User: The target is Flavin reductase like domain-containing protein, from Streptomyces.

Target sequence: MADPGSSLATRPGVAQCLDLYAKLASGVCVVTTRGPAGPPVCATVSSAAAVSASPPLMSLCLANASRTLAALRHHGAFALHVLDERHRPWAERCADPLATAAERFGEEQAAYVHDVPVRTDALAWSVCAVTDIRAYGDHHLVVGEVLAAHTGTGRPLLWYDRGFHGQGGAAFHG

Starting minibinder: PELFKIKVNGKIYFGMALDDKGDLFLVDKDAKTYVVNIADLEDVEIDYDFDKSQINPEQRMQFLKYFIPYGG

Co-folded model of the target and the binder:
């Protein structure tokens, strides 16, 4: 059966799919790892997810050309930071393609946990050992087993419709 | 991903590739954004060596907003 010619008019293009993905609300996270030269590297993601409770696994996606992906693959471990509203500037820096590594996350800001640089004032954070990295189209899915975790309090930084949002009931207030 | 400067029908954009199939994310001088395929463009000139300081703050914000979903 020739599906496009007999049952479907078109398949969505990249633009339509990106519009769809923008509607999926998510938390904002920063992933950090040790760079090959030593200083931290990081990237902002909204793709982080819990995968498993037992064993404790988390996942995230990084672009194929990401320097953070390369560093993470080399180091074998990473930290995943769940951000609160206070850390929006950090999320912006770690997503800025023109920001240097030092502008994103300087060595002096890091506390090292399992040899991974961590910003300990995040809303929550985990340090993970990489268990799998697999290519899916233009990204790699990274899976890690949680080695250390910390949870604090605060209002989450949210990503929706290509913009940052805070918790306050604005989207669902009657 | 590698940023480039691209001229399309005499107009200047800054951009990056979204995949290896010709899909591009472009930002014009007014920081408006486009997702297009290079095969659909006319009179294309691409410069990967352009001076990155040419990207103004509003244009820079559009690239930042793209990277947040996908990690850069």
């Amino acid at each position: 059966m020739a599906d496009p010619g007999s049952s479907l008019a078109t398949r969505p293009g990249v633009a339509q799919c990106l519009d769809l993905y923008a509607k999926l609300a998510s938390g904002v996270c920063v992933v950090t790892t040790r760079g090959p030269a030593g200083p931290p590297v990081c990237a902002t993601v909204s793709s982080a997810a819990a995968v498993s409770a037992s064993p404790p696994l988390m996942s995230l996606c990084l672009a194929n050309a990401s320097r953070t992906l390369a560093a993470l693959r080399h180091h074998g471990a990473f930290a995943l930071h769940v951000l609160d509203e206070r850390h929006r500037p950090w999320a912006e820096r770690c997503a800025d393609p023109l920001a240097t590594a030092a502008e994103r996350f300087g060595e002096e800001q890091a506390a090292y946990v399992h040899d991974v640089p961590v910003r300990t004032d995040a809303l929550a954070w985990s340090v993970c050992a990489v268990t799998d990295i697999r290519a899916y189209g233009d990204h790699h899915l990274v899976v890690g087993e949680v080695l250390a975790a910390h949870t604090g309090t605060g209002r989450p930084l949210l990503w929706y419709d290509r913009g940052f949002h805070g918790q306050g009931g604005a989207a669902f207030h009657g | 991903p590698e940023l480039f400067k691209i001229k399309v029908n005499g107009k200047i954009y800054f951009g990056m590739a979204l995949d290896d199939k010709g899909d591009l994310f472009l930002v014009d001088k007014d920081a408006k954004t486009y997702v297009v395929n290079i095969a659909d463009l006319e009179d294309v000139e691409i410069d990967y060596d352009f001076d990155k300081s040419q990207i103004n703050p509003e244009q820079r914000m559009q690239f930042l907003k793209y990277f947040i979903p996908y990690g850069g």

Expert: All structures and outcomes here are predictions, with no measurements behind them.

User: Is L64I an upgrade?

Expert: Yes, a large predicted upgrade, and it becomes the reference, the design that further mutations build on. In the binder's helix, Ile64 rests against the target's Glu92, Ala95 and Asp96, as leucine did, while binder Tyr70 loses a backbone hydrogen bond to target Ala63. Branching nearer the backbone may fit better, but the contacts don't explain so large a gain.

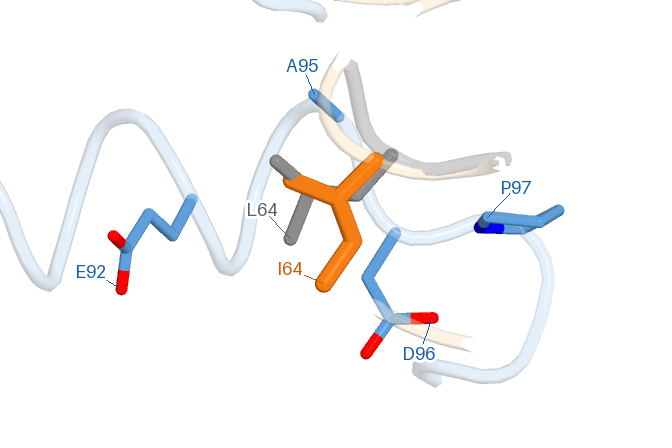
L64I beside target Glu92, Ala95 and Asp96, with the old side chain gray, the new one orange and target residues blue. Only one of the repeated predictions is pictured each time, with dashes for its possible hydrogen bonds; the description keeps to bonds found in a majority of the models.

User: Does G71W weaken or strengthen binding?

Expert: It is predicted to weaken it, so Gly71 stays. Tryptophan in the binder's tail keeps the backbone bond to target Ala63, but its bulk seems to displace its neighbors. Binder Gly72 gains bonds to target Ser46 and Ser47, while binder Ile68 loses its Ser46 bond and binder Tyr70 leaves target Leu18 and Tyr21.

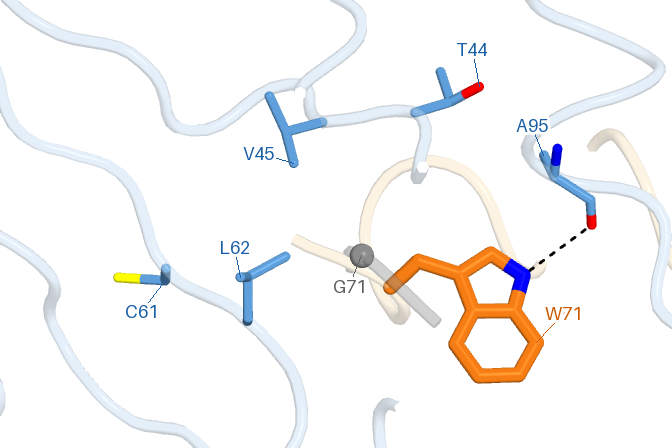
G71W with target Thr44, Val45, Cys61 and Leu62.

User: Predict the consequence of I68L for target engagement.

Expert: Weaker engagement is expected, so the helix keeps Ile68. Leucine touches the same target residues, Thr44, Ala95, Trp159 and Phe164, but the backbone bond to target Ser46 disappears. This largely hydrophobic pocket may prefer isoleucine's shape.

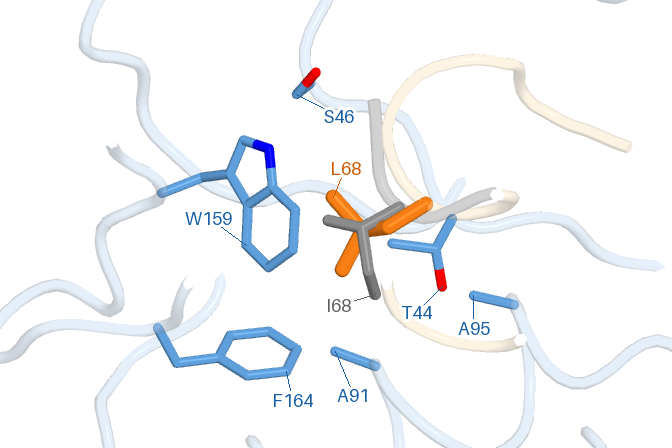
I68L among target Thr44, Ser46, Ala95, Trp159 and Phe164.

User: Would G71L make the binder better?

Expert: Probably not; it looks worse in the prediction and is dropped. Leucine keeps the backbone bond to target Ala63 and adds packing there. However, backbone bonding shifts around target Ser46 and Ser47, and binder Tyr70 again loses target Tyr21, suggesting that the tail needs glycine's small size or flexibility.

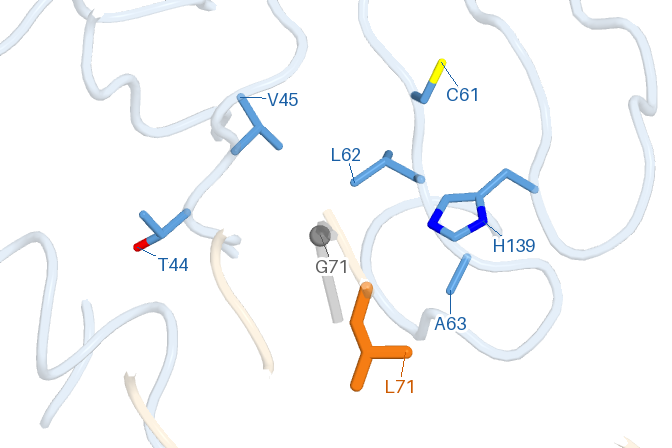
G71L near target Cys61, Leu62, Ala63 and His139.

User: How's binding affected by G71M+G72S?

Expert: Negatively, as modelled, and the reference stands. The backbone bond to target Ala63 passes from binder position 71 to Ser72, which also bonds to target Thr44's backbone. Binder Tyr66 and Tyr70 gain contacts with target Leu18 and Asp138, respectively. Losing Gly71 may again be costly, though this trial cannot separate the mutations.

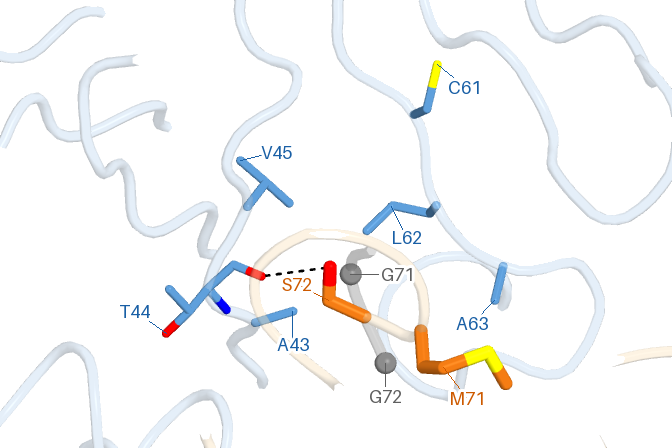
G71M+G72S with target Ala43, Thr44 and Ala63.

User: If P69Q were made, would you call the result a stronger or weaker binder?

Expert: Stronger, by prediction, and it joins L64I in the reference. Proline only lay against target Trp159; glutamine keeps that contact, hydrogen-bonds to it and adds a backbone bond to target Ser46. Binder Ile68 and Gly72 gain backbone bonds to target Ser46 and Ser66, respectively. Removing proline's rigid ring may let this end of the helix settle.

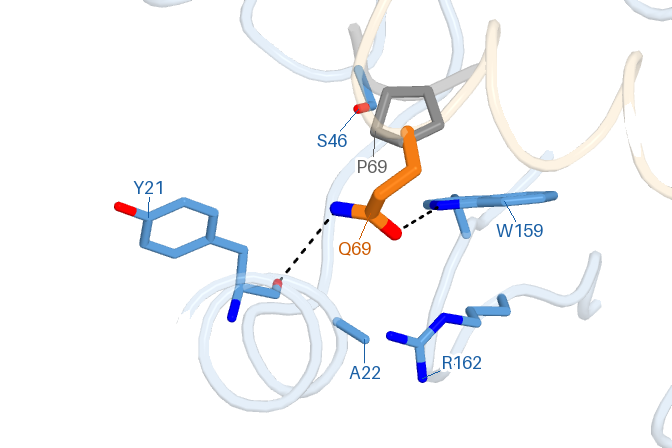
P69Q beside target Ala22, Ser46 and Trp159.

User: Is R60V an upgrade?

Expert: No, more of a predicted sidegrade, so Arg60 stays. That helix arginine lies against target Asp96 and Leu98 and forms a salt bridge with the aspartate. Valine hardly reaches either, and binder Ile68 loses contact with target Ala95. The salt bridge apparently adds little on balance.

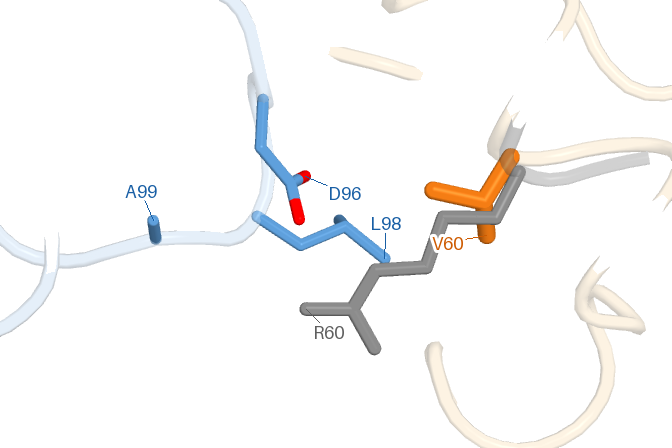
R60V near target Asp96, Leu98 and Ala99.

User: Does Y66M+F67N weaken or strengthen binding?

Expert: It strengthens predicted binding, and both helix mutations enter the reference. Binder Phe67 leaned on target Ala95 and Pro97; asparagine gives up Pro97 but stays against Ala95 and hydrogen-bonds to its backbone. Binder Met66 grazes target Leu18, whereas tyrosine had no lasting contact. Elsewhere, binder Val35 reaches Leu18, binder Asp19 nears the like-charged target Asp138, and binder Ile68 loses its bond to target Ser46's backbone. Asparagine's bond may help, but neither mutation can be credited alone.

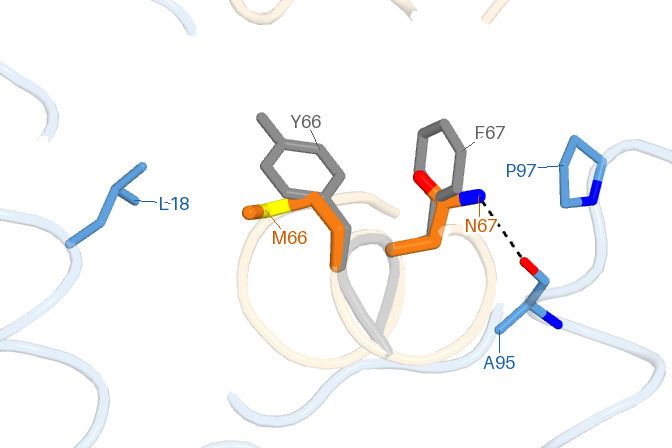
Y66M+F67N with target Leu18, Ala95 and Pro97.

User: Predict the consequence of K65I for target engagement.

Expert: No change is expected, so the helix keeps Lys65. Isoleucine retains the contact with target Trp159 and adds target Arg162. Meanwhile, binder Gln69 leaves target Ala22 and Trp159 to hydrogen-bond with target Arg162 and the Leu18 backbone. The gains and losses may cancel.

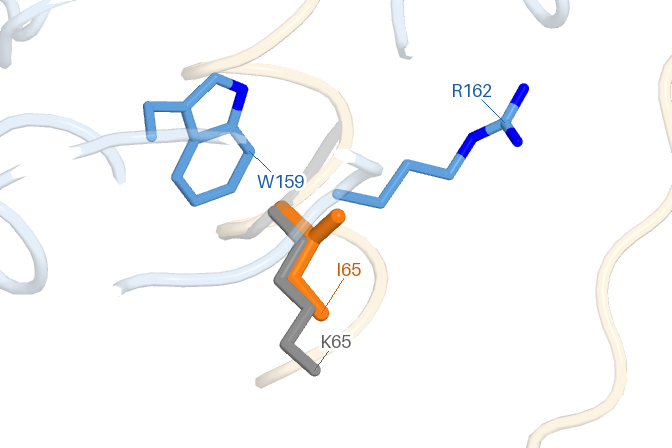
K65I beside target Trp159 and Arg162.

User: Would R60E+I68L make the binder better?

Expert: Probably not; the prediction is worse, and neither is kept. Binder Glu60 still touches target Asp96 and Leu98, but like charges now meet where the salt bridge was. Binder Leu68 loses target Ala95, and binder Gln69 swaps partners as with K65I. Repulsion may contribute, although I68L alone was already unfavorable.

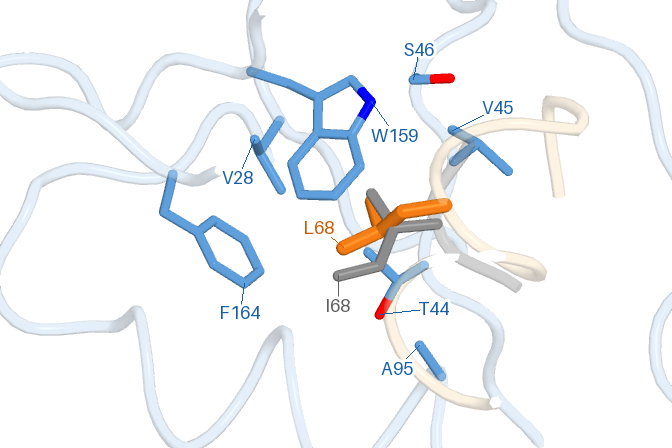
I68L, from R60E+I68L, among target Thr44, Ala95, Trp159 and Phe164.

User: How's binding affected by V35I?

Expert: It isn't, really, as computed, so Val35 remains. On the binder's fourth strand, either side chain meets target Ala15 and Leu18. The extra methyl group finds no new partner.

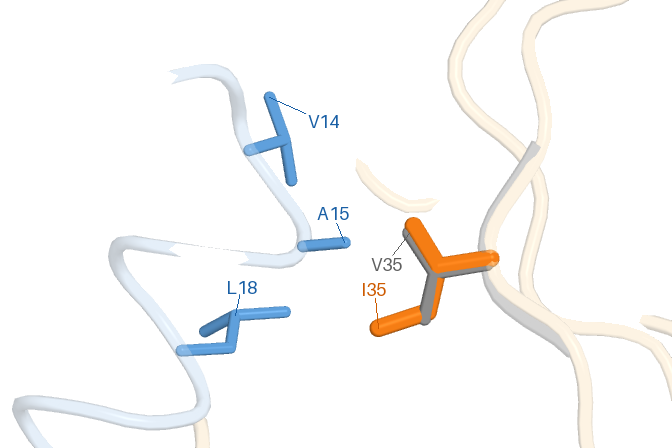
V35I beside target Val14, Ala15 and Leu18.

User: With M61Y+K65I, would you call the binder stronger or weaker?

Expert: Neither; it is predicted to be comparable, and the reference holds. In the binder's helix, Met61 only brushed target Glu92, whereas tyrosine sits against it and hydrogen-bonds to both it and target Arg88. Binder Ile65 again adds target Arg162, while binder Gln69 leaves target Trp159. The new bonds may merely repay the cost of displacing water.

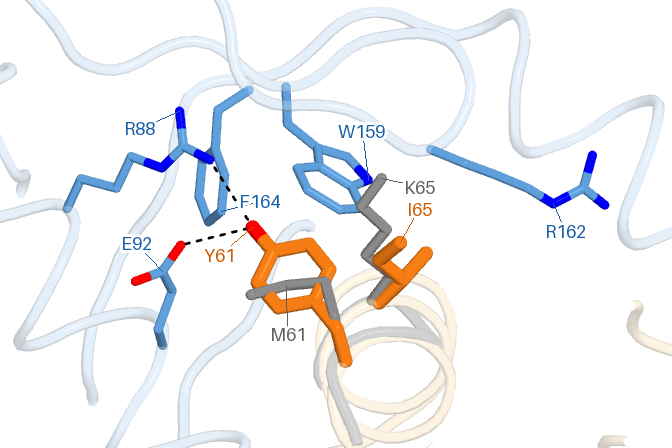
M61Y+K65I with target Arg88, Glu92, Trp159 and Arg162.

User: Is L3K+D19G an upgrade?

Expert: No, a large predicted downgrade, and both loop mutations are dropped. Binder Leu3 covered target Pro97 and Leu98, while lysine finds no stable partner. Binder Gly19 removes the like charge near target Asp138 but holds no contact, and binder Val35 loses target Leu18. Lost hydrophobic packing is a plausible cause, though glycine could also loosen the fold.

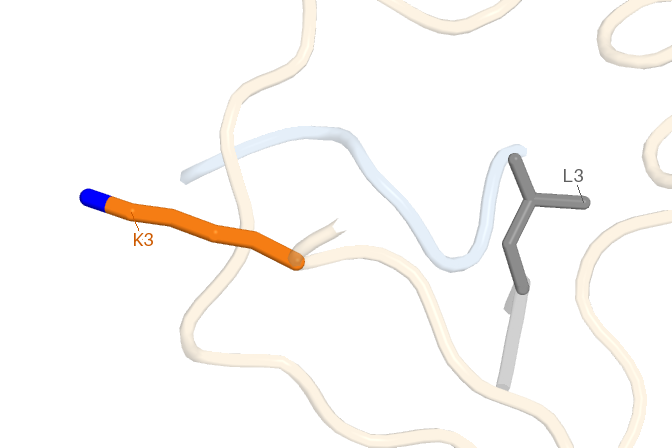
L3K, with the old binder overlaid on the new pose and no target residue near enough to draw.

User: Does Q69H weaken or strengthen binding?

Expert: Neither; predicted binding is steady, so Gln69 stays. Histidine still touches target Ala22 and Trp159 and also reaches target Leu18, Tyr21 and Arg162, trading the Trp159 hydrogen bond for one to Leu18's backbone. The site seems to accept either polar side chain.

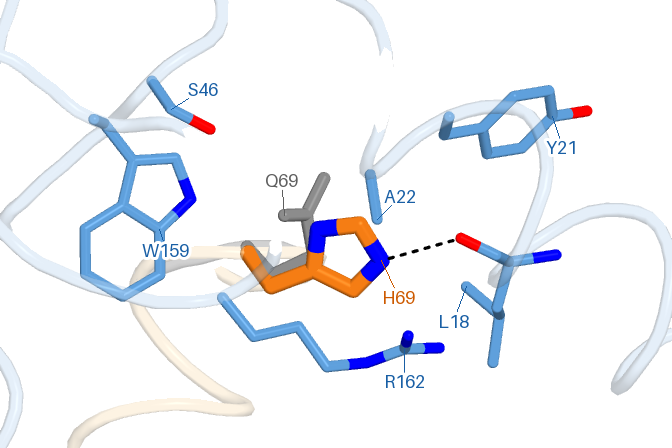
Q69H among target Leu18, Tyr21, Ala22 and Trp159.

User: Predict the consequence of I68L alone on the current reference.

Expert: Weaker engagement is again predicted, and Ile68 is retained. Leucine keeps the backbone bond to target Ser46 this time but loses target Ala95, while binder Gln69 moves off target Ala22 and Trp159. The same outcome with different losses suggests that side-chain shape matters more than any single bond.

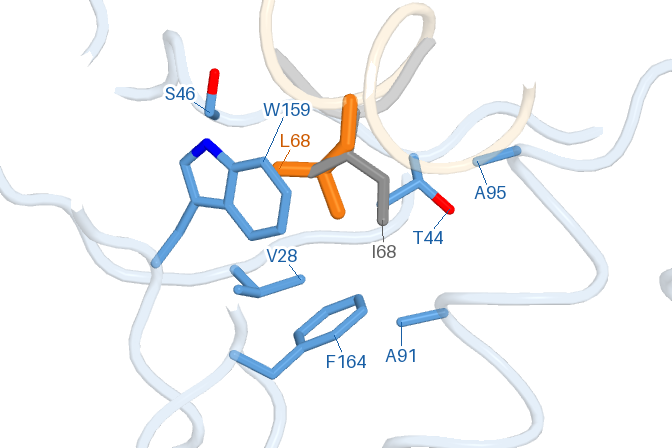
I68L with target Thr44, Ser46, Ala95 and Trp159.

User: Would M61Q+Q69H make the binder better?

Expert: Probably not; the prediction looks unchanged, so neither is adopted. Binder Gln61 turns a glancing contact with target Glu92 into a hydrogen bond. Binder His69 spreads out as before and adds a backbone bond to target Ser46, and binder Asp19 touches target Asp138. Again, extra contacts bring no clear benefit.

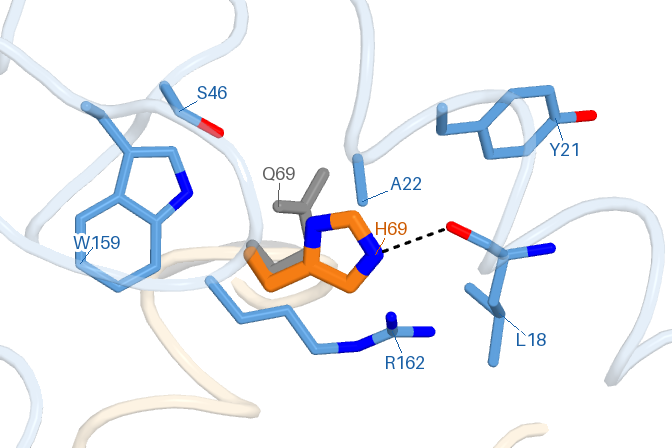
Q69H, from M61Q+Q69H, near target Leu18, Ser46, Trp159 and Arg162.

User: Which design ranks highest overall?

Expert: The one carrying L64I+Y66M+F67N+P69Q, which is predicted to bind far better than the start, with a confidently modelled interface.

Final sequence: PELFKIKVNGKIYFGMALDDKGDLFLVDKDAKTYVVNIADLEDVEIDYDFDKSQINPEQRMQFIKMNIQYGG

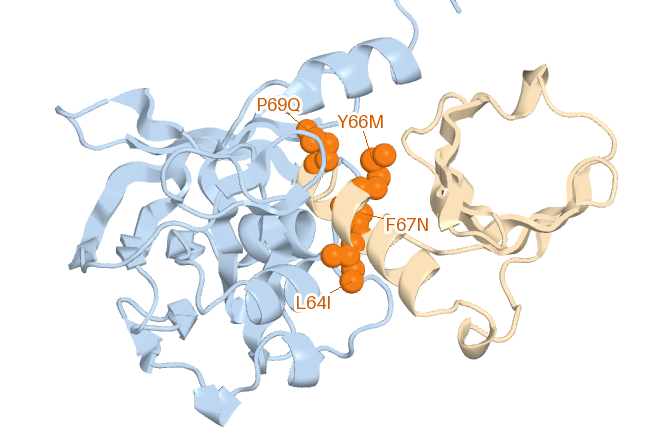
The final complex, with the target pale blue, the binder pale orange and the side chains of L64I+Y66M+F67N+P69Q as orange spheres.

User: What does this target want from a binder?

Expert: The predictions favor a helix with closely fitted hydrophobic side chains: binder Ile64 against target Glu92, Ala95 and Asp96, and binder Ile68 against target Thr44, Ala95, Trp159 and Phe164. They also favor glutamine or histidine at binder position 69, and Met66 paired with Asn67, which bonds to the target's backbone. Binder Tyr70, never varied, lies against target Leu18, Tyr21 and His139, and binder Leu3 probably supplies useful hydrophobic cover for target Pro97 and Leu98.

On the binder, they disfavor leucine at 64 or 68, proline at 69 and bulky replacements for Gly71. Glu60, Lys3 and Gly19 are suspect, though each appears only in a pair. Larger side chains or extra contacts at 35, 61 and 65 bring no predicted gain.